The surface this binder covers is a patchwork of strands, loops and a short helical turn, where aromatic and methionine side chains lie among charged ones. It belongs to an NADH:ubiquinone oxidoreductase intermediate-associated protein 30 domain-containing protein from Naviculales, and the sequence shown may be just one domain. The binder is a 72-residue miniprotein that meets it with two helices.

Target sequence: MKAITLALLSWNLWLAPNTVVADGTEIVLESFDDPVHHWKQMNDPVMGGRSTGSFQINDGVGYFEGQVVDVPFLHAPGFIQVRTVDRHVFPDVSTCSGLQLTLRAHVPYTGYRVSFGQAHAPGGKRYAYGYKATLENVPVGEFGTVNVPFTDFTDFWDDATGDPIRTCQENDLYCPDELTLRNMMTLALWGEGVAGTVSLQVQSIVAVGCSAGNE

Starting binder: GAEEWLPRKLKEIYRIKARIDELEAEYAETGSQEVKRQIDRLYKKLVRAAKEYSFEYFLYKLEQEERQKRQQ

In silico complex, binder last:
């Protein structure tokens, strides 16, 4: 056997790996070592709410800190939120399967949410606050990843708790729509529906499972 | 704009709370499950209205900050 024959076999192996990659592409939405959006903490709810929070970026990490406190006037749990407030539209993620967040919590807390939408202000419609999902299995103490399929998001959730009333799995009506996924303007993290200490450190938020565009 | 919306929304919030207080008194006297269901529905409306107010207020304050920067 000659070296030329082995080179032809190596050439065939090169072609095979290239056909597998399409569904594995990623789109960075925010990386706090090179942030492109402006993030602001939403202050205390004005209806006598005492929930407080802050957001600061330091050494490539976003620090979302605060306290969620029940609101007696509303007979409801409180919330805190940090959100993008600039007018830059995020990249089109309509070919992607979900979000991957790289983060850690300092202490356990079950009220972490993520949300996105195509507007900064509610339009008076039920889904005006956008699509929301609970962050499950947030790592405590060490950085890890949390994967949130777009099918975990809904635009029909309880305003008091942040829990879904209807789910995307129940009916496609409640799934993130293509118009929103192509035109995301707001991305937000929440402590909601559960009183307690919020202490979340975020490195990045990435859309994953994206197909290559043919444009 | 927001200068008209925020006072109107605040009036709505307190109107809902006043109605809840009336129905709470009726529920305490009657034990009516229909009255209790009305109270529950009104609390959902109250929470939604309060959240809308908070978001509109936040965005109004953000707009004011941006206007001040442009005038500097």
């Amino acid at each position: 056997m000659k070296a030329i024959t082995l080179a032809l076999l190596s050439w065939n192996l090169w072609l095979a790996p290239n056909t597998v990659v399409a569904d594995g592409t990623e789109i960075v939405l925010e990386s706090f070592d090179d942030p492109v959006h402006h993030w602001k903490q939403m202050n205390d709810p004005v209806m006598g709410g005492r929930s407080t929070g802050s957001f600061q970026i330091n050494d490539g990490v976003g620090y979302f800190e605060g306290q969620v406190v029940d609101v007696p006037f509303l007979h409801a749990p409180g919330f805190i939120q940090v959100r993008t407030v600039d007018r830059h539209v995020f990249p089109d993620v309509s070919t992607c399967s979900g979000l991957q967040l790289t983060l850690r919590a300092h202490v356990p807390y079950t009220g972490y949410r993520v949300s996105f939408g195509q507007a900064h202000a509610p339009g008076g419609k039920r889904y005006a606050y956008g699509y929301k999902a609970t962050l499950e299995n947030v790592p405590v103490g060490e950085f890890g990843t949390v994967n949130v399929p777009f099918t975990d998001f809904t635009d029909f959730w309880d305003d008091a708790t942040g829990d879904p009333i209807r789910t995307c799995q129940e009916n496609d009506l409640y799934c993130p729509d293509e118009l929103t996924l192509r035109n995301m303007m707001t991305l937000a993290l929440w402590g909601e529906g559960v009183a307690g200490t919020v202490s979340l450190q975020v490195q990045s938020i990435v859309a994953v499972g994206c197909s290559a565009g043919n444009e | 704009g927001a200068e008209e919306w925020l006072p109107r929304k605040l009036k709505e919030i307190y109107r809902i709370k006043a109605r809840i207080d009336e129905l709470e008194a009726e529920y305490a006297e009657t034990g009516s499950q229909e009255v209790k269901r009305q109270i529950d529905r009104l609390y959902k409306k109250l929470v939604r209205a309060a959240k809308e107010y908070s978001f509109e207020y936040f965005l109004y304050k953000l707009e004011q900050e941006e206007r001040q920067k442009r005038q500097q």

Every structure and outcome here is computed, with a model's prediction standing in for any measurement. Each candidate makes two swaps in the running best, initially the starting binder. Swapped residues are always the binder's, and the partners they contact are the target's.

## Candidate 1

With alanine in place of Phe55 and methionine in place of Leu62, both in the second helix, the binder is predicted to bind far worse. Phe55 lies against the target's Met42, Phe79, Gln81, Tyr129 and Trp190, whereas alanine reaches only Tyr129. Methionine keeps the leucine's contacts with Lys40 and Val85, so the missing ring is the likelier cause.

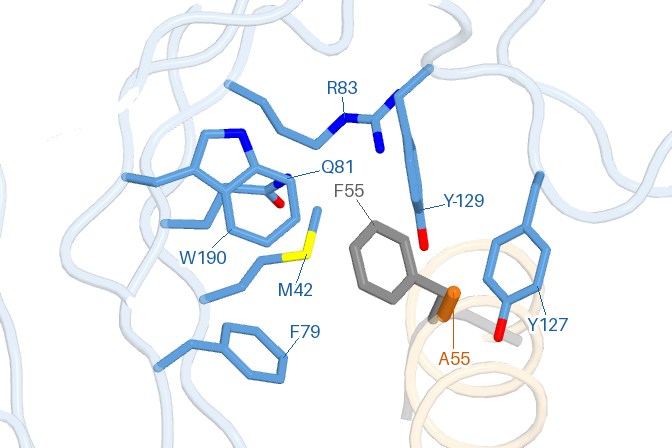
Alanine in place of Phe55 near the target's Phe79, Tyr129 and Trp190, with the old side chain gray, the new one orange and target residues blue. Here and below, any dashes link polar atoms that lie close in one sampled model; the text counts only contacts that most of the models share.

## Candidate 2

Isoleucine in place of Leu46, also in the second helix, comes with leucine in place of Phe55. The predicted effect is strongly negative. Isoleucine still meets the target's Phe73 and Leu74, but Leu55 retains only Met42 and Tyr129. Losing the aromatic partners Phe79 and Trp190 may be the main cost, though the binder's Lys44 also loses its salt bridge to Asp158.

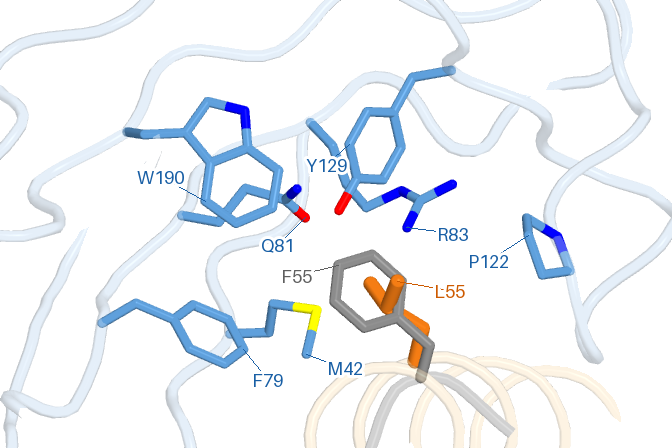
Leucine in place of Phe55, with the target's Met42, Phe79, Tyr129 and Trp190.

## Candidate 3

Leucine in place of Phe55 and aspartate in place of Leu59 are together predicted to be harmless, with no gain to carry forward. This time Leu55 settles against the target's Phe79 and Trp190. Leu59, a helical turn along, has no lasting partner, while aspartate forms a salt bridge with Arg83. That charge pair may offset the smaller side chain at 55.

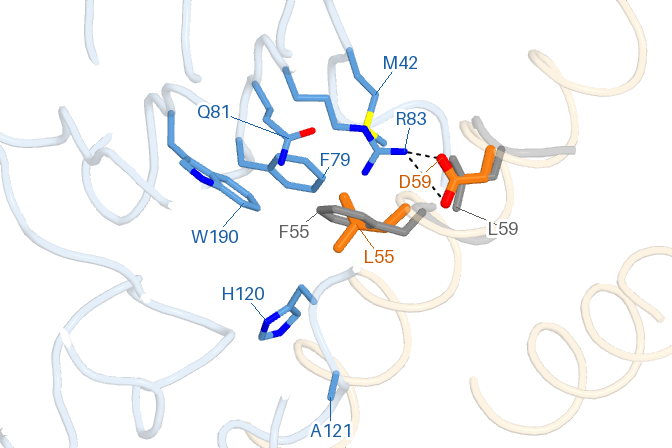
Leucine in place of Phe55 and aspartate in place of Leu59, near the target's Phe79, Arg83 and Trp190.

## Candidate 4

Given lysine in place of Tyr57 and aspartate in place of Leu59, the design is predicted to bind better and becomes the running best. Asp59 again pairs with the target's Arg83, now with Phe55 intact. Neither tyrosine nor lysine at 57 holds a consistent contact. The salt bridge is the natural explanation, although the swaps are not tested separately.

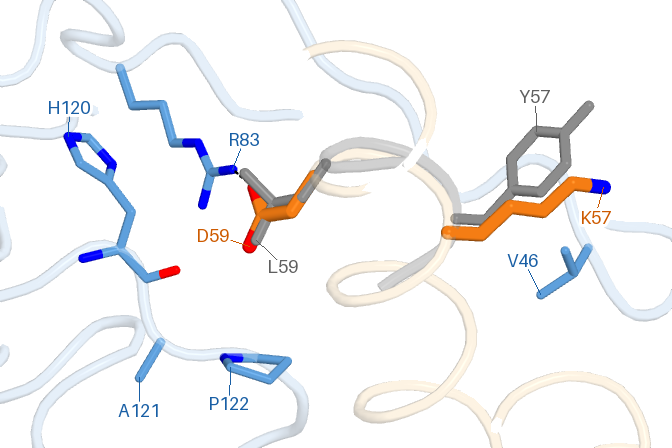
Lysine in place of Tyr57 and aspartate in place of Leu59, with the target's Val46, Arg83 and His120.

## Candidate 5

Glutamine in place of Glu52 and glutamine in place of Glu56 make essentially no predicted difference, and the running best stands. Position 52 has no regular partner before or after, and 56 only grazes the target's Pro122. Neither negative charge on this stretch of the second helix appears to contribute much.

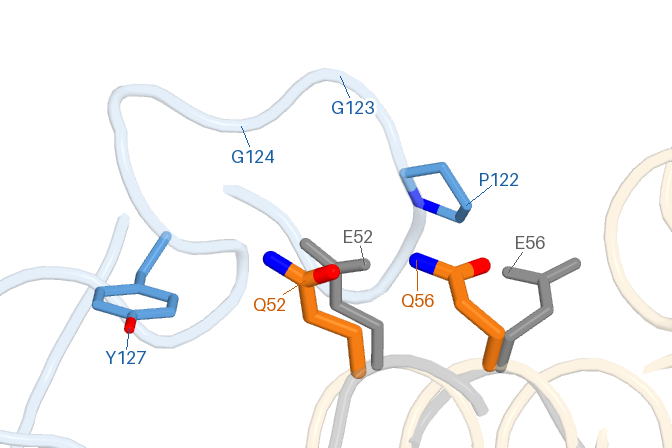
Glutamine in place of both Glu52 and Glu56, beside the target's Pro122, Gly123 and Tyr127.

## Candidate 6

Proline in place of Ile13, in the first helix, is paired with threonine in place of Glu52, and the predicted effect is negative. Ile13 touches the target's Met47 and Phe73, while proline keeps only Met47. Proline also lacks the backbone hydrogen that a helix uses for bonding, so it may disturb the local structure. Position 52 remains without a partner.

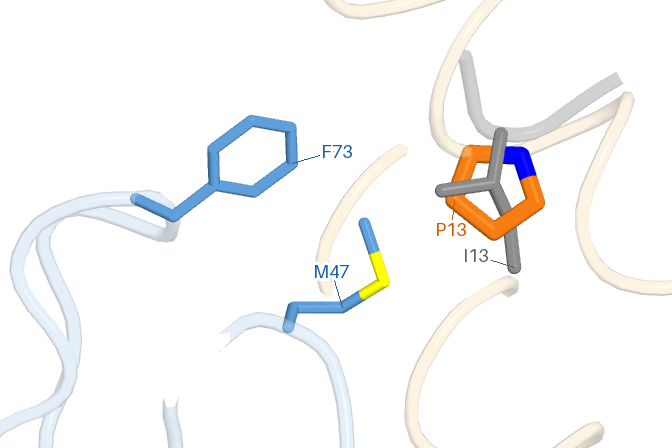
Proline in place of Ile13, with the target's Met47 and Phe73.

## Candidate 7

Alanine in place of Pro7 and glutamine in place of Glu56 are predicted to be harmless but no help, and neither is kept. Position 7, early in the first helix, makes no sustained contact in either form. Gln56 brushes the target's Ala121 and Pro122, little more than the glutamate does.

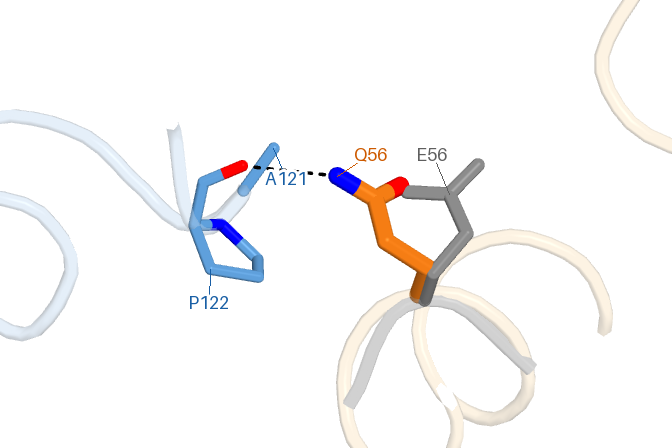
Glutamine in place of Glu56, next to the target's Ala121 and Pro122.

## Candidate 8

Leucine in place of Ala50, together with tryptophan in place of Phe58, is predicted to be very harmful. In the running best, Ala50 sits against the target's Leu74, and Phe58 against Lys40, Met42 and Arg83. Both swaps add bulk to the second helix's binding face, so crowding is plausible. The model cannot place this binder reliably, however, and its contacts are unknown.

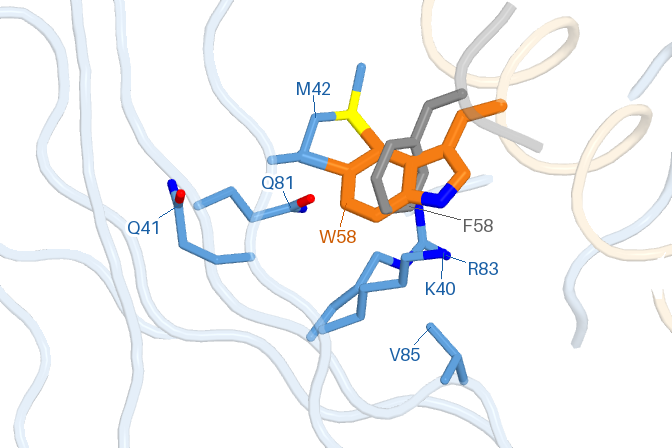
Tryptophan in place of Phe58, among the target's Lys40, Met42, Arg83 and Val85.

## Candidate 9

For glutamine in place of Glu56 with isoleucine in place of Phe58, the predicted effect is positive, giving a new running best. Isoleucine keeps the target's Met42 but trades Lys40 and Arg83 for Pro45 and Phe79, nonpolar company that suits a branched hydrocarbon. Gln56 merely skims Gly123.

The neighbours rearrange too: the binder's Arg48 gains a salt bridge to Asp158 and its Lys51 one to Asp44, while Ile13 leaves Met47. Since both earlier candidates with Gln56 are neutral, isoleucine probably drives the gain, perhaps by letting the helix seat differently.

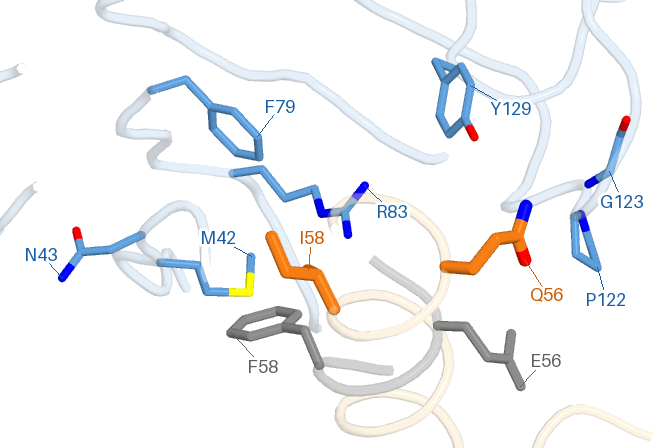
Isoleucine in place of Phe58 and glutamine in place of Glu56, with the target's Met42, Phe79 and Gly123.

## Candidate 10

A binder with leucine in place of Phe55 and proline in place of Gln56 is predicted to bind much worse. In the running best, Phe55 nestles among the target's Phe79, Tyr129, Trp157, Asp159 and Trp190. No dependable binding arrangement emerges for the variant. Leucine is tolerated once before, so a proline within the main binding helix may well add to the damage.

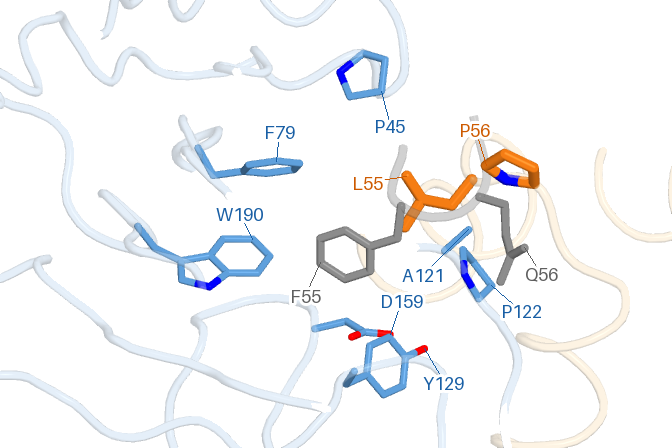
Leucine in place of Phe55 and proline in place of Gln56, near the target's Phe79, Pro122 and Trp190.

## Candidate 11

Threonine in place of Val47 and tyrosine in place of Arg48 have a large negative predicted effect. Val47, on the second helix, contacts the target's Leu74, Ala76 and Ala160, and the similarly sized but polar threonine keeps only Ala160. Tyrosine leans on Lys125 and Asp159 but cannot replace the salt bridge to Asp158. Either loss could account for the result.

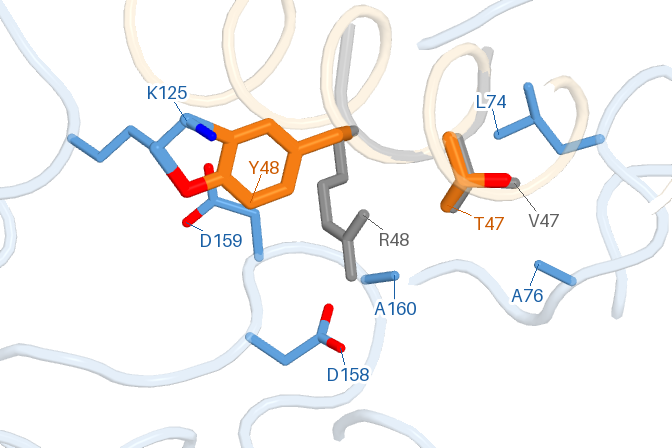
Threonine in place of Val47 and tyrosine in place of Arg48, with the target's Leu74, Asp158 and Ala160.

## Candidate 12

With isoleucine in place of Lys17 and glutamate in place of Asp59, the predicted effect is sharply negative. Lys17, in the first helix, had rested against the target's Phe73, and Asp59 had paired with Arg83. Glutamate keeps the charge but is longer, while isoleucine is shorter and more branched than lysine. The variant's placement is too uncertain for contacts to show which matters.

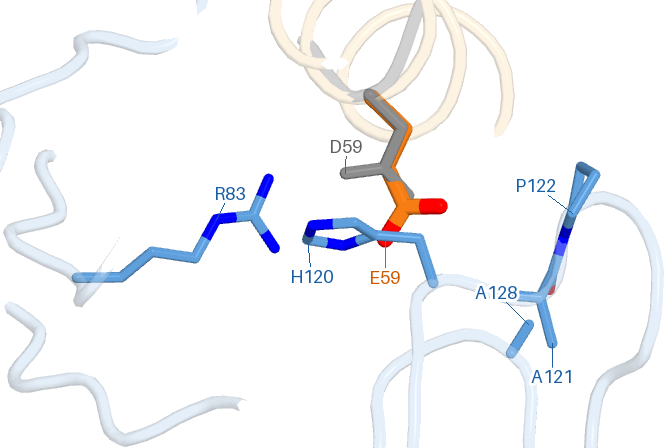
Glutamate in place of Asp59 near the target's Arg83 and His120, with the variant laid onto the earlier design's pose.

## Candidate 13

Tryptophan in place of Tyr43 and lysine in place of Gln56 are predicted to be highly harmful. Tyr43, on the second helix, normally lies along the target's Leu74 and His75, while Gln56 is at the fringe by Gly123. The larger ring may fit poorly, but the model finds no convincing complex, so the cause stays open.

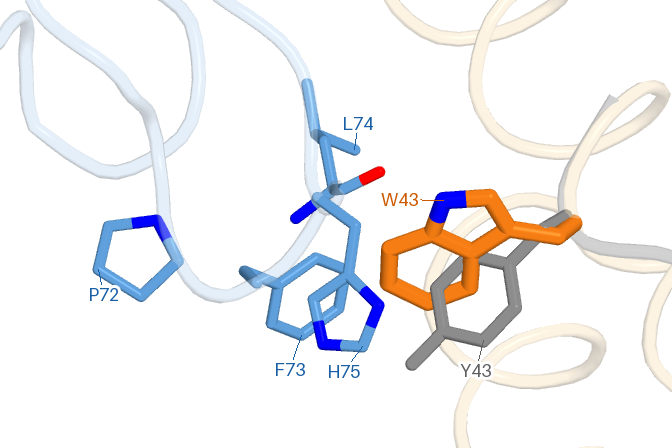
Tryptophan in place of Tyr43 by the target's Leu74 and His75, with the variant laid onto the earlier design's pose.

## Candidate 14

Asparagine in place of Arg48, combined with arginine in place of Lys57, is predicted to bind far worse. Asparagine hydrogen-bonds to the target's Asp158 and the backbone of Asp159, but the charge pairing at 48 is gone. Lys57 by now rests on Pro45, which arginine only just reaches. Both losses may count, and a restored bridge from the binder's Lys44 to Asp158 does not appear to compensate.

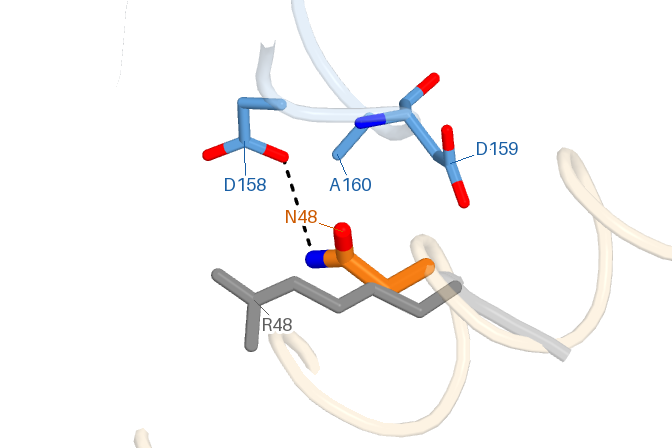
Asparagine in place of Arg48, with the target's Asp158, Asp159 and Ala160.

## Candidate 15

Tryptophan in place of Tyr43 and arginine in place of Val47 are predicted to do substantial harm. Tryptophan preserves the contacts with the target's Leu74 and His75, whereas arginine, like threonine earlier, loses Leu74 and Ala76. The binder's Lys51 also abandons Asp44 and the Pro77 backbone for Glu192 and the Asp159 backbone. A long, charged side chain seems ill suited to this nonpolar spot, though tryptophan may share the blame.

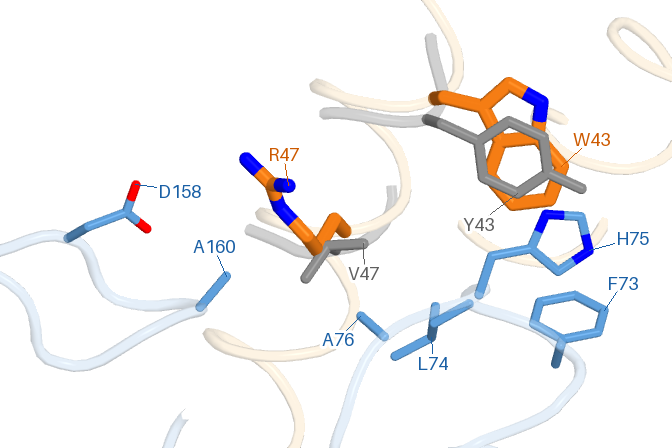
Arginine in place of Val47 and tryptophan in place of Tyr43, with the target's Leu74, His75 and Ala76.

## Candidate 16

Methionine in place of Leu10 and glutamine in place of Glu52 are predicted to be helpful, and both are kept. In the first helix, Leu10 hardly reaches the target's Met47, while the longer, flexible methionine lies against it. Gln52 hydrogen-bonds to Asp159, a carboxylate that glutamate would tend to repel. The same glutamine finds no partner in candidate 5, so its value may depend on the intervening rearrangement, or the gain may come from methionine.

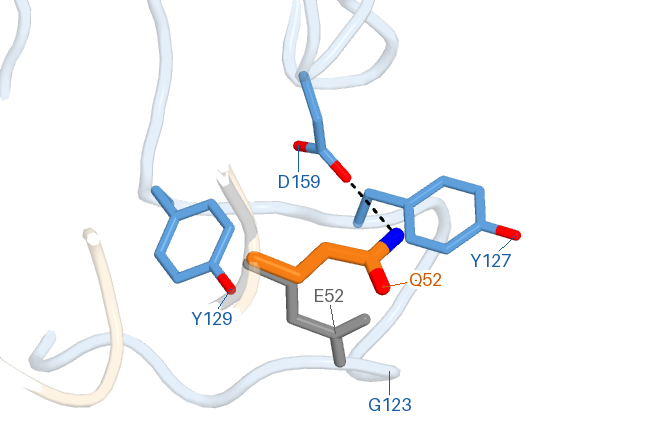
Glutamine in place of Glu52, with the target's Tyr127, Tyr129 and Asp159.

## The resulting design

Candidate 16 is the best overall. It carries Met10, Gln52, Gln56, Lys57, Ile58 and Asp59, has a confidently modelled interface, and is predicted to bind far better than the starting binder.

Final binder: GAEEWLPRKMKEIYRIKARIDELEAEYAETGSQEVKRQIDRLYKKLVRAAKQYSFQKIDYKLEQEERQKRQQ

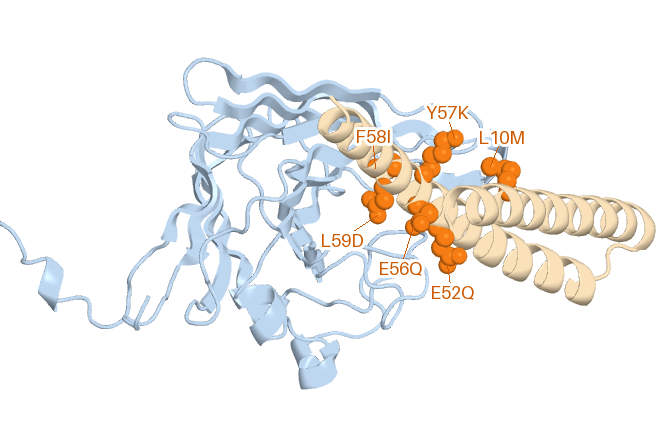
The whole final complex, with the target pale blue, the binder pale orange and the side chains that differ from the start as orange spheres.

## What this target wants

The predictions favor an intact second helix with well-fitted nonpolar side chains. On the binder, that means phenylalanine at 55 against the target's Phe79, Tyr129 and Trp190, isoleucine at 58 against Met42, Pro45 and Phe79, and valine at 47 between Leu74, Ala76 and Ala160. The binder's Tyr43, Leu46 and Ala50 cover the target's Phe73 to His75 stretch, while its first helix adds Met10 against Met47 and Ile13, Tyr14 and Lys17 against Phe73.

Around this core, the predictions favor complementary polar groups: the binder's Asp59 facing Arg83, Arg48 facing Asp158, Lys51 facing Asp44 and Gln52 facing Asp159.

They disfavor designs with prolines at 13 or 56, polar side chains at 47, no positive charge at 48, or added bulk at 43, 50 and 58. Shrinking 55 is usually costly in the models, and even keeping the charge at 57 or 59 does not guarantee a harmless result. Because every swap comes with another, these preferences for individual positions remain inferences.